Nanobody mutations against UPF0122 protein M1R53_03190

The target is UPF0122 protein M1R53_03190 from Eubacteriales: MKVLDDYIYIGRLLDFYGSLLTESESKSVDYYYNEDYSLTEIAELLSISRQAVSLNIKRAIDKLKSFEDALKLIEKFEKKKEDKEKLEIIFKGLSSCDDIDEIKGRIKEAEEIIKEM

The starting nanobody, numbered sequentially along its chain, is: EVQLLESGGGLVQPGGSLRLSCAASGRTSSIHAMAWFRQAPGKERELVSEISPLDFINYADSVKGRFTISRDNSKNTLYLQMNSLKPEDTAVYYCNAVILRRGGAYHYWGQGTLVTVSS

Backbone model:
Amino acid sequence: MKVLDDYIYIGRLLDFYGSLLTESESKSVDYYYNEDYSLTEIAELLSISRQAVSLNIKRAIDKLKSFEDALKLIEKFEKKKEDKEKLEIIFKGLSSCDDIDEIKGRIKEAEEIIKEM
Amino acid sequence: EVQLLESGGGLVQPGGSLRLSCAASGRTSSIHAMAWFRQAPGKERELVSEISPLDFINYADSVKGRFTISRDNSKNTLYLQMNSLKPEDTAVYYCNAVILRRGGAYHYWGQGTLVTVSS
Repeated sequence: MKVLDDYIYIGRLLDFYGSLLTESESKSVDYYYNEDYSLTEIAELLSISRQAVSLNIKRAIDKLKSFEDALKLIEKFEKKKEDKEKLEIIFKGLSSCDDIDEIKGRIKEAEEIIKEM
Repeated sequence: EVQLLESGGGLVQPGGSLRLSCAASGRTSSIHAMAWFRQAPGKERELVSEISPLDFINYADSVKGRFTISRDNSKNTLYLQMNSLKPEDTAVYYCNAVILRRGGAYHYWGQGTLVTVSS
């Protein structure tokens, strides 16, 4: 479900960029995504309308997305994780390989991944 | 601890319309997403449409422009307006609600309502 994938993704945006928001910008979005409060509960906690809570969250999301658009920290993190996984597969394959030419080819693959990390 | 009851299914001709309803009860204020799924005979259950409490809405490509998801918070009811129905829309339609908790997503399902599109 895309709505749930987006929910998780916004939590990641908060992890990487939440410190770039002011307290007033982050209150509602933190309650919703980090504390799992409902929009109604947040409205009661902050003494504002449910509509204002929803608007504040949407604005915070847009700002968090603009940080990722500019800085790409999540994208870079995921690329490094993917490269690490590729390296782990290569090295595990080497432990069971007896062909010297295949071993040399696998080492060359690993060197190319490390060069781009 | 969420109960879902679908209604509004039936037999309809191609090009016709139906409106599905899903009444939710229990801990409905904790719901993080609601959706319509469908399962045609011999196929896997597939997402049709979804909506969040922030009104983020998505549709499967096969139903865009024909189906409209909506909700009435005062009645705790989810709707699916289905227009321009086709034989390939024939399926059992399920209401789904999701609550996020420690340890993952908890899905609640209705019993389903049958939609048959046939001449």

All structures and binding outcomes here are computed rather than measured.

1. Q: The starting nanobody is the first template. Its CDR2 residue L54 rests against target Y32, L39, S54 and I57, and its backbone hydrogen-bonds to target K58. Suppose L54Y were present. Would predicted binding be poorer? A: Yes, far poorer. The candidate has no reliable placement, suggesting that tyrosine is too bulky for this site.

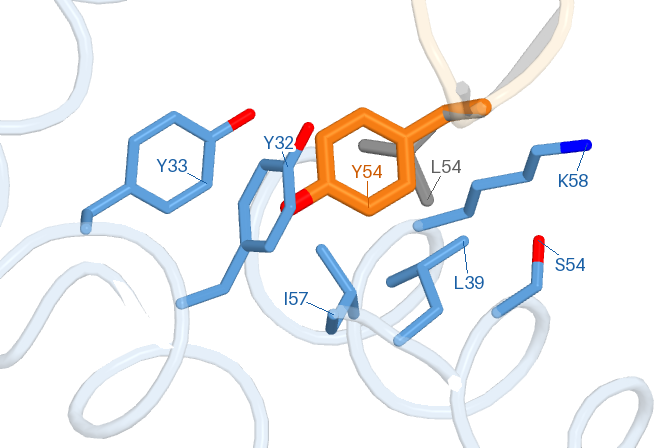
L54Y is overlaid on the template's pose, with the old side chain gray, the new one orange and target Y32, L39, S54, I57 and K58 blue. Here and below, any dashes link polar atoms that lie close in one sampled model; the text goes by what most predictions agree on, which may be fewer bonds.

2. Q: Binder A33 in CDR1 grazes target M1, V3 and L4. What is the predicted outcome of A33Q? A: A large reduction. No dependable pose emerges, perhaps because glutamine cannot fit so close to the target's N-terminus.

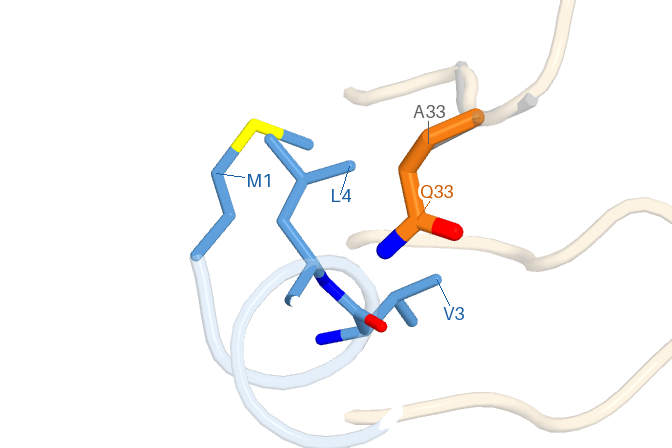
A33Q is overlaid on the template's pose beside target M1, V3 and L4.

3. Q: Binder V98 in CDR3 packs against target M1 and L4. Does V98I improve predicted binding? A: No, it makes it worse. I98 only brushes target L4, although binder A33 gains packing with target V3. The extra carbon may disturb the local fit in this template.

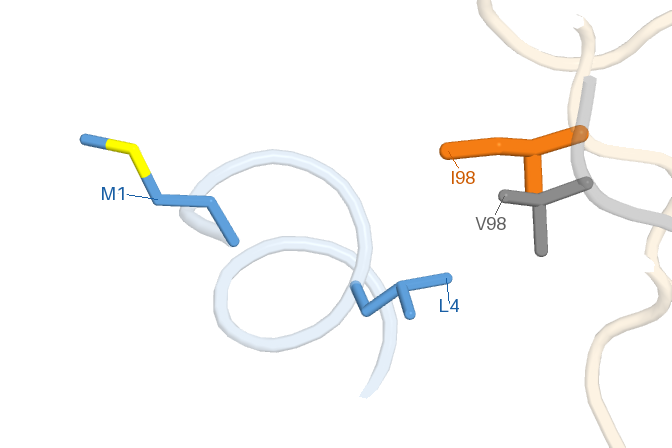
V98I is shown with target M1 and L4.

4. Q: Binder H32 in CDR1 touches and hydrogen-bonds to target Y7. With H32Y present, would predicted binding be poorer? A: No, better, and this candidate becomes the template. The tyrosine hydrogen-bonds to the target's V3 backbone and contacts target V3, L4, Y7, Y32 and Y33. Binder A33 and A105 gain packing with target V3 and L4, respectively. The larger ring probably fills this nonpolar patch while its hydroxyl anchors it.

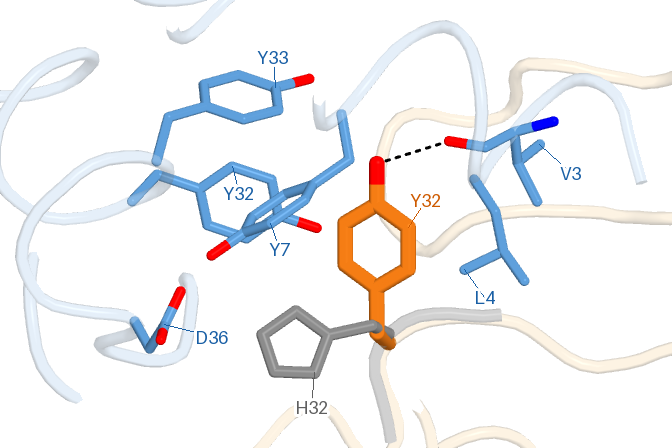
H32Y appears among target V3, L4, Y7, Y32 and Y33.

5. Q: Binder P53 in CDR2 contacts target L39, and binder V98 contacts target M1. What is the predicted outcome of P53D+V98I? A: An improvement, and both mutations join the template. D53 keeps the L39 contact and I98 reaches target M1 and L4, while binder Y32 releases L4. Aspartate may suit the nearby positive target R50, or isoleucine may fit better after H32Y; their contributions cannot be separated.

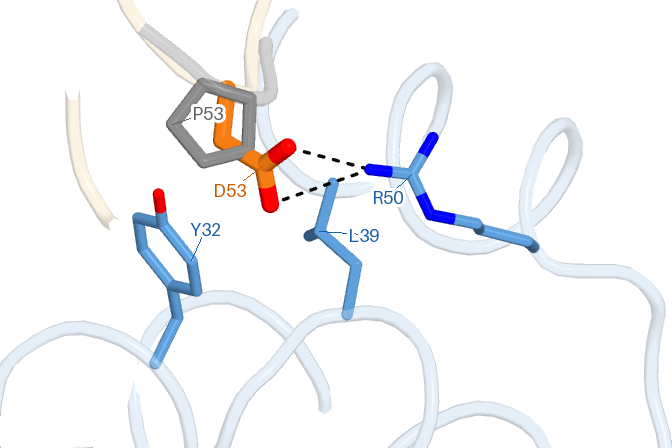
P53D is shown with target Y32, L39 and R50.

6. Q: Binder Y32 bonds to the target's V3 backbone and contacts target V3, Y7 and Y32, while binder F56 in CDR2 meets target I61. Does Y32W+F56V improve predicted binding? A: No, it worsens it. W32 contacts target V3, L4, Y7 and Y32, hydrogen-bonding to the last, while V56 only skims target V3. Losing the backbone bond or the I61 packing may outweigh new CDR1 bonds to target S38 and E41.

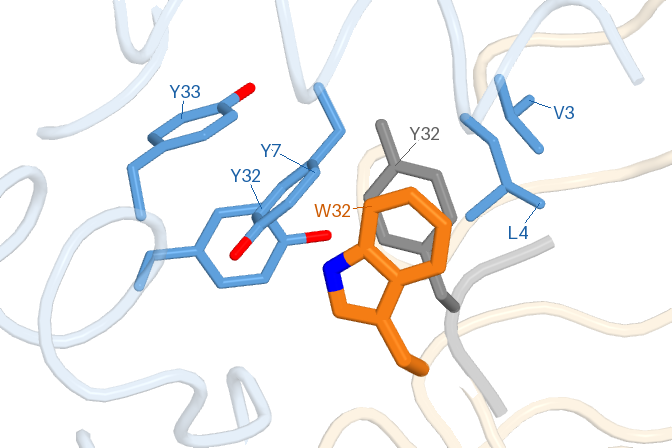
Y32W appears among target V3, L4, Y7, Y32 and Y33.

7. Q: Binder E50 in CDR2 lies against target M1, K2 and V3, bonding to the backbone of the latter two. Binder L54 sits among target Y32, L39, S54 and I57. Suppose E50I+L54W were present. Would predicted binding suffer? A: Yes, greatly. No credible pose is found. Isoleucine cannot make glutamate's hydrogen bonds and tryptophan may crowd the leucine site, so either could be responsible.

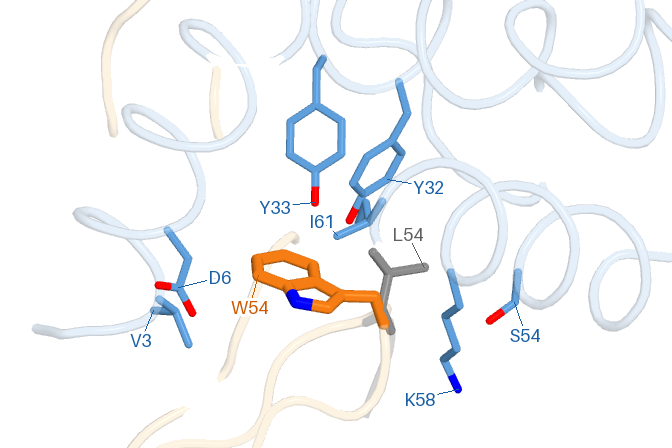
L54W is overlaid on the template's pose near target Y32, S54, K58 and I61.

8. Q: Binder Y32 bonds to the target's V3 backbone, and binder L54 contacts target Y32, L39, S54 and I57. What is the predicted outcome of Y32V+L54M? A: A large reduction. V32 touches target Y7 and S38 without that bond, M54 retains most of leucine's contacts, and binder F56 leaves target I61. The missing aromatic anchor is a plausible cause, though methionine may contribute.

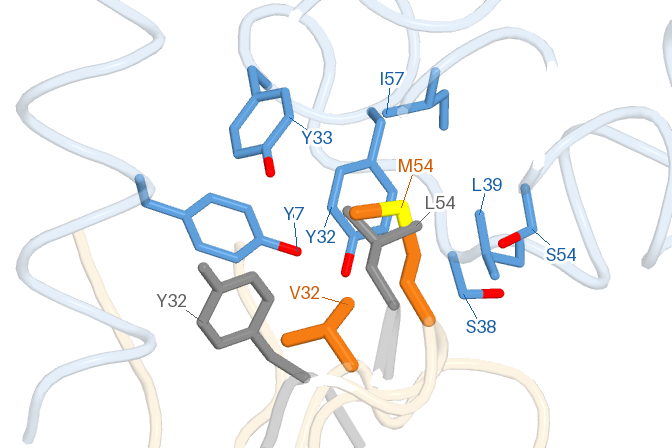
Y32V+L54M is shown with target Y7, Y32, S38, L39 and I57.

9. Q: Binder Y32 contacts target V3, Y7 and Y32, while binder S52 in CDR2 grazes target V3. Does Y32W+S52G improve predicted binding? A: No, it weakens it. W32 again trades the V3 backbone bond for one to target Y32, and G52 still grazes V3. Binder L54 loses target Y32, L39 and its bond to K58, suggesting a loop shift that a new salt bridge from binder D55 to K58 cannot offset.

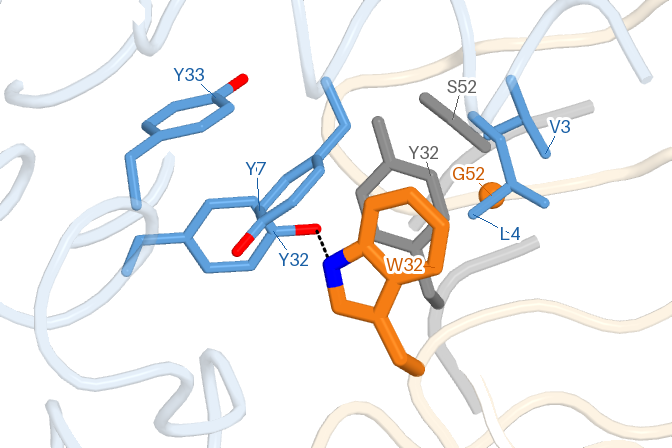
Y32W+S52G appears beside target V3, L4, Y7 and Y32.

10. Q: In CDR3, binder L100 contacts target Y7, while binder G104 has no consistent partner. With L100I+G104I present, would predicted binding be poorer? A: No, better, and both mutations enter the template. I100 keeps Y7 and I104 remains without a partner, but the backbones of binder R102 and G103 now hydrogen-bond to target D36. The beta-branched side chains may hold the loop in a helpful shape.

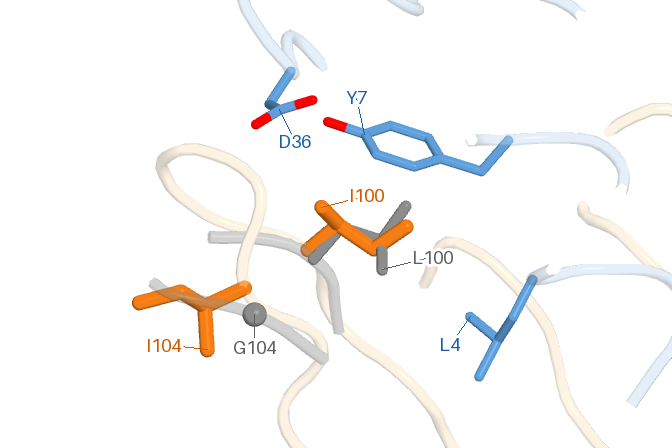
L100I+G104I is shown with target L4, Y7 and D36.

11. Q: Binder L54 nestles among target Y32, L39, S54 and I57, and binder R101 in CDR3 bonds to the target's D36 backbone. What is the predicted outcome of L54S+R101K? A: A large reduction. The serine only brushes target Y32 and L39, and the lysine hardly reaches D36. Lost nonpolar packing and lost hydrogen bonding probably both matter.

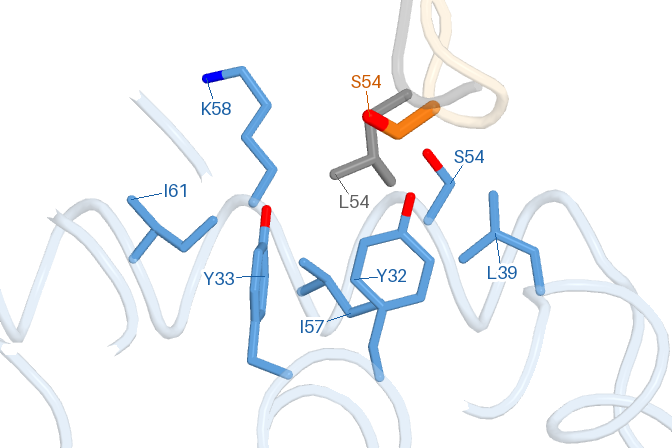
L54S appears among target Y32, L39, S54, I57 and K58.

12. Q: Binder R101 and the backbone of binder G103 hydrogen-bond to target D36. Does R101W+G103E improve predicted binding? A: No, it makes it far worse. The pose changes: W101 has no lasting contact, while E103 meets target F77 and forms a salt bridge with target K81. A more negative loop may be poorly suited to acidic D36.

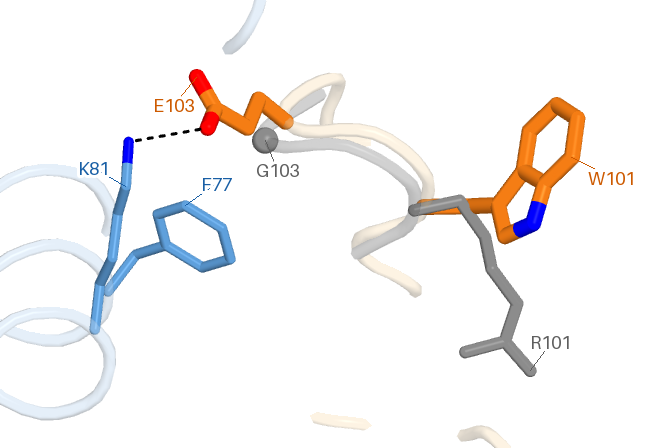
R101W+G103E is shown near target F77 and K81, with the template overlaid on the candidate's pose.

13. Q: Binder S52 grazes target V3, and binder N96 in CDR3 grazes target M1. Suppose S52T+N96Y were present. Would predicted binding be poorer? A: Yes. Both new side chains pack against those partners, but binder L47 loses target M1 and binder A105 loses target L4. The added bulk seems to displace existing packing.

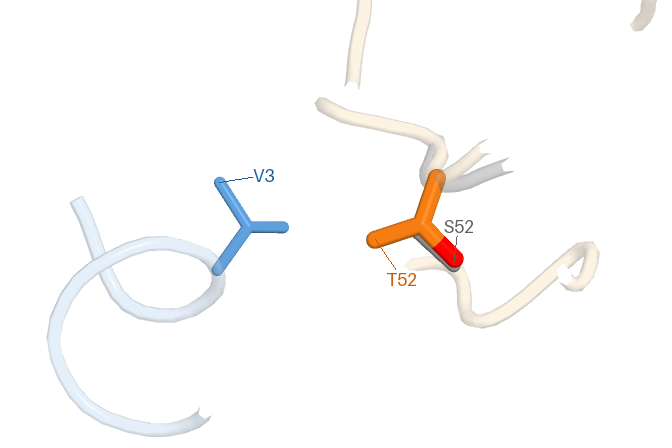
S52T is shown beside target V3.

14. Q: Binder I98 lies against target M1 and L4. What is the predicted outcome of I98Y? A: A reduction. Y98 keeps only M1, which binder H107 now also touches. Binder Y32 and G103 lose their bonds to target V3 and D36, respectively, suggesting that the ring pushes neighboring contacts out of alignment.

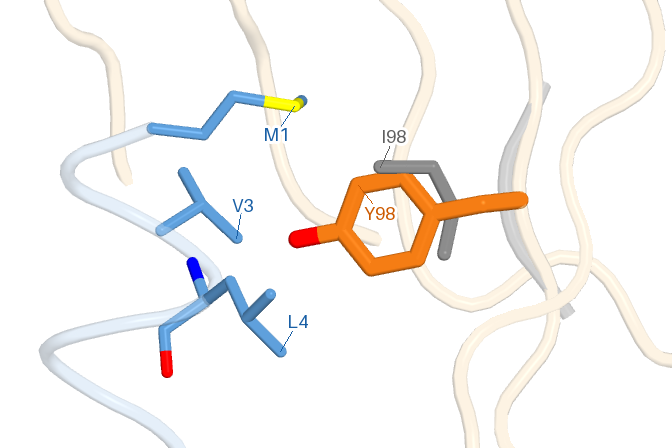
I98Y appears with target M1, V3 and L4.

15. Q: Binder E50 bonds to the backbone of target K2 and V3, and binder N58 in CDR2 rests on K2. Does E50W+N58D improve predicted binding? A: No, it makes it worse. Both new residues bond to the target's M1 backbone, and binder framework residues F37 and L47 lose M1. Binder Y32 shifts its bonding from target V3 to D6 and Y33. The target's N-terminus appears to settle less favorably.

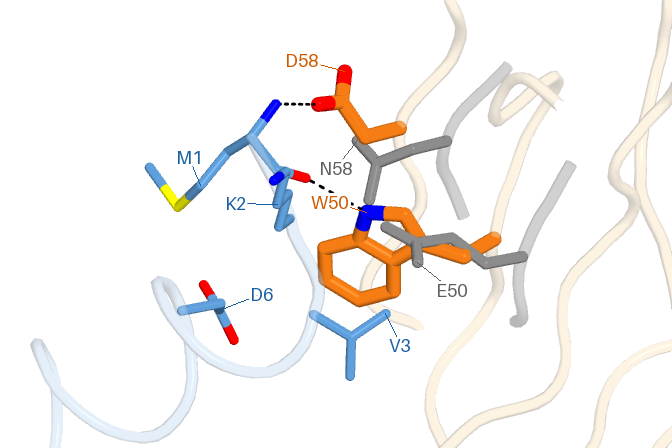
E50W+N58D is shown with target M1, K2, V3 and D6.

16. Q: Binder S52 skims target V3, and binder I100 contacts target Y7. With S52L+I100V present, would predicted binding be poorer? A: Yes, far poorer. No reliable pose is available to explain why, though leucine may crowd V3 or valine may cover Y7 less well.

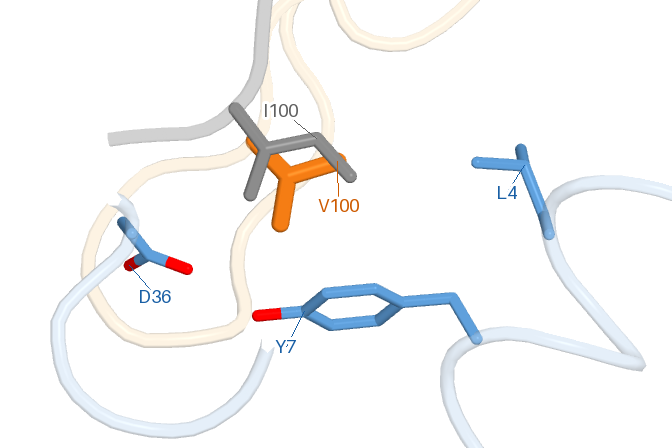
I100V appears near target L4, Y7 and D36.

17. Q: Binder N58 touches target K2, and the backbone of binder G103 bonds to target D36. What is the predicted outcome of N58H+G103S? A: No meaningful shift, so the template stays. Both contacts persist, probably because neither depends closely on the original side chain.

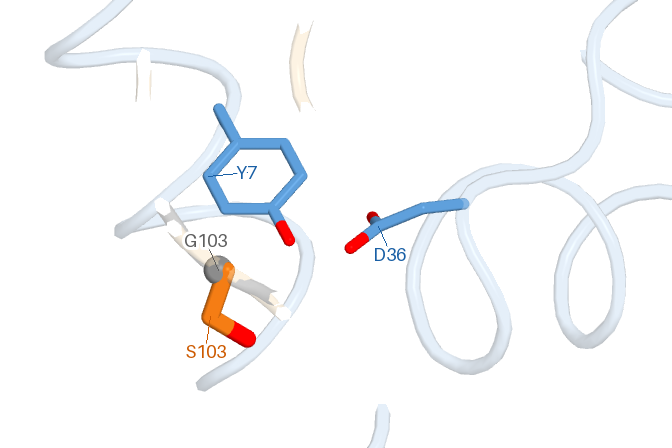
G103S is shown with target Y7 and D36.

18. Q: The backbone of binder S29 in CDR1 hydrogen-bonds to target S38. Does S29T improve predicted binding? A: No, it is roughly neutral and is not kept. T29 merely brushes target S38 and T40, suggesting that the lost bond contributes little.

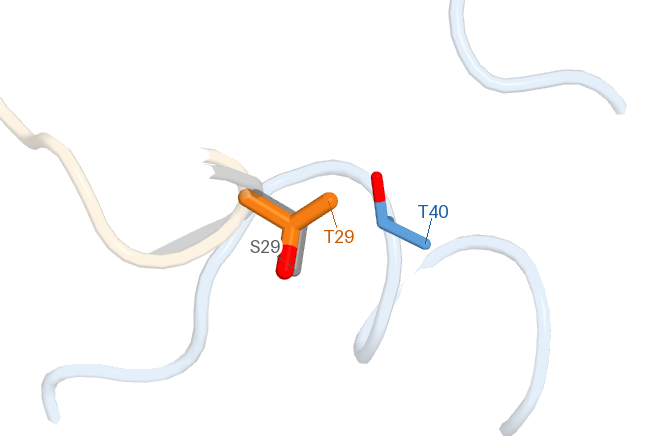
S29T appears beside target T40.

The best design carries H32Y+P53D+V98I+L100I+G104I and is predicted to bind far better than the start, with a confidently modelled interface: EVQLLESGGGLVQPGGSLRLSCAASGRTSSIYAMAWFRQAPGKERELVSEISDLDFINYADSVKGRFTISRDNSKNTLYLQMNSLKPEDTAVYYCNAIIIRRGIAYHYWGQGTLVTVSS

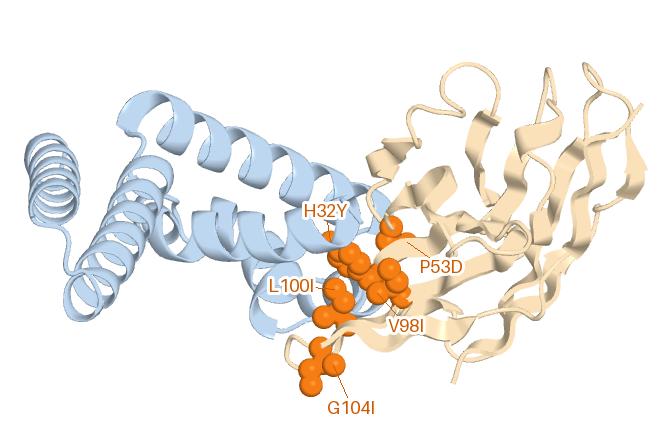
The final complex shows the target in pale blue and the binder in pale orange, with mutated side chains as orange spheres.

The predictions favor a binder that encloses the target's N-terminus. Nonpolar binder F37, L47 and I98 surround target M1, binder E50 bonds to the backbone of target K2 and V3, and tyrosine at binder position 32 combines aromatic packing with a bond to the V3 backbone. Isoleucine at binder 98 depends on context, hurting alone in the starting design.

They also favor leucine at binder 54 against target Y32, L39 and I57, with binder F56 on target I61. In the final model, acidic binder D53 forms a salt bridge with target R50, nonpolar binder I100 covers target Y7, and binder R101 through G103 hydrogen-bond to target D36.

Binder positions 29, 58 and 103 tolerate modest changes. The predictions discourage glutamine at binder 33 and tyrosine at 54 or 98. With less certainty, because the mutations come in pairs, they also discourage extra bulk at binder 52 and 96, and replacing binder Y32, E50 or R101.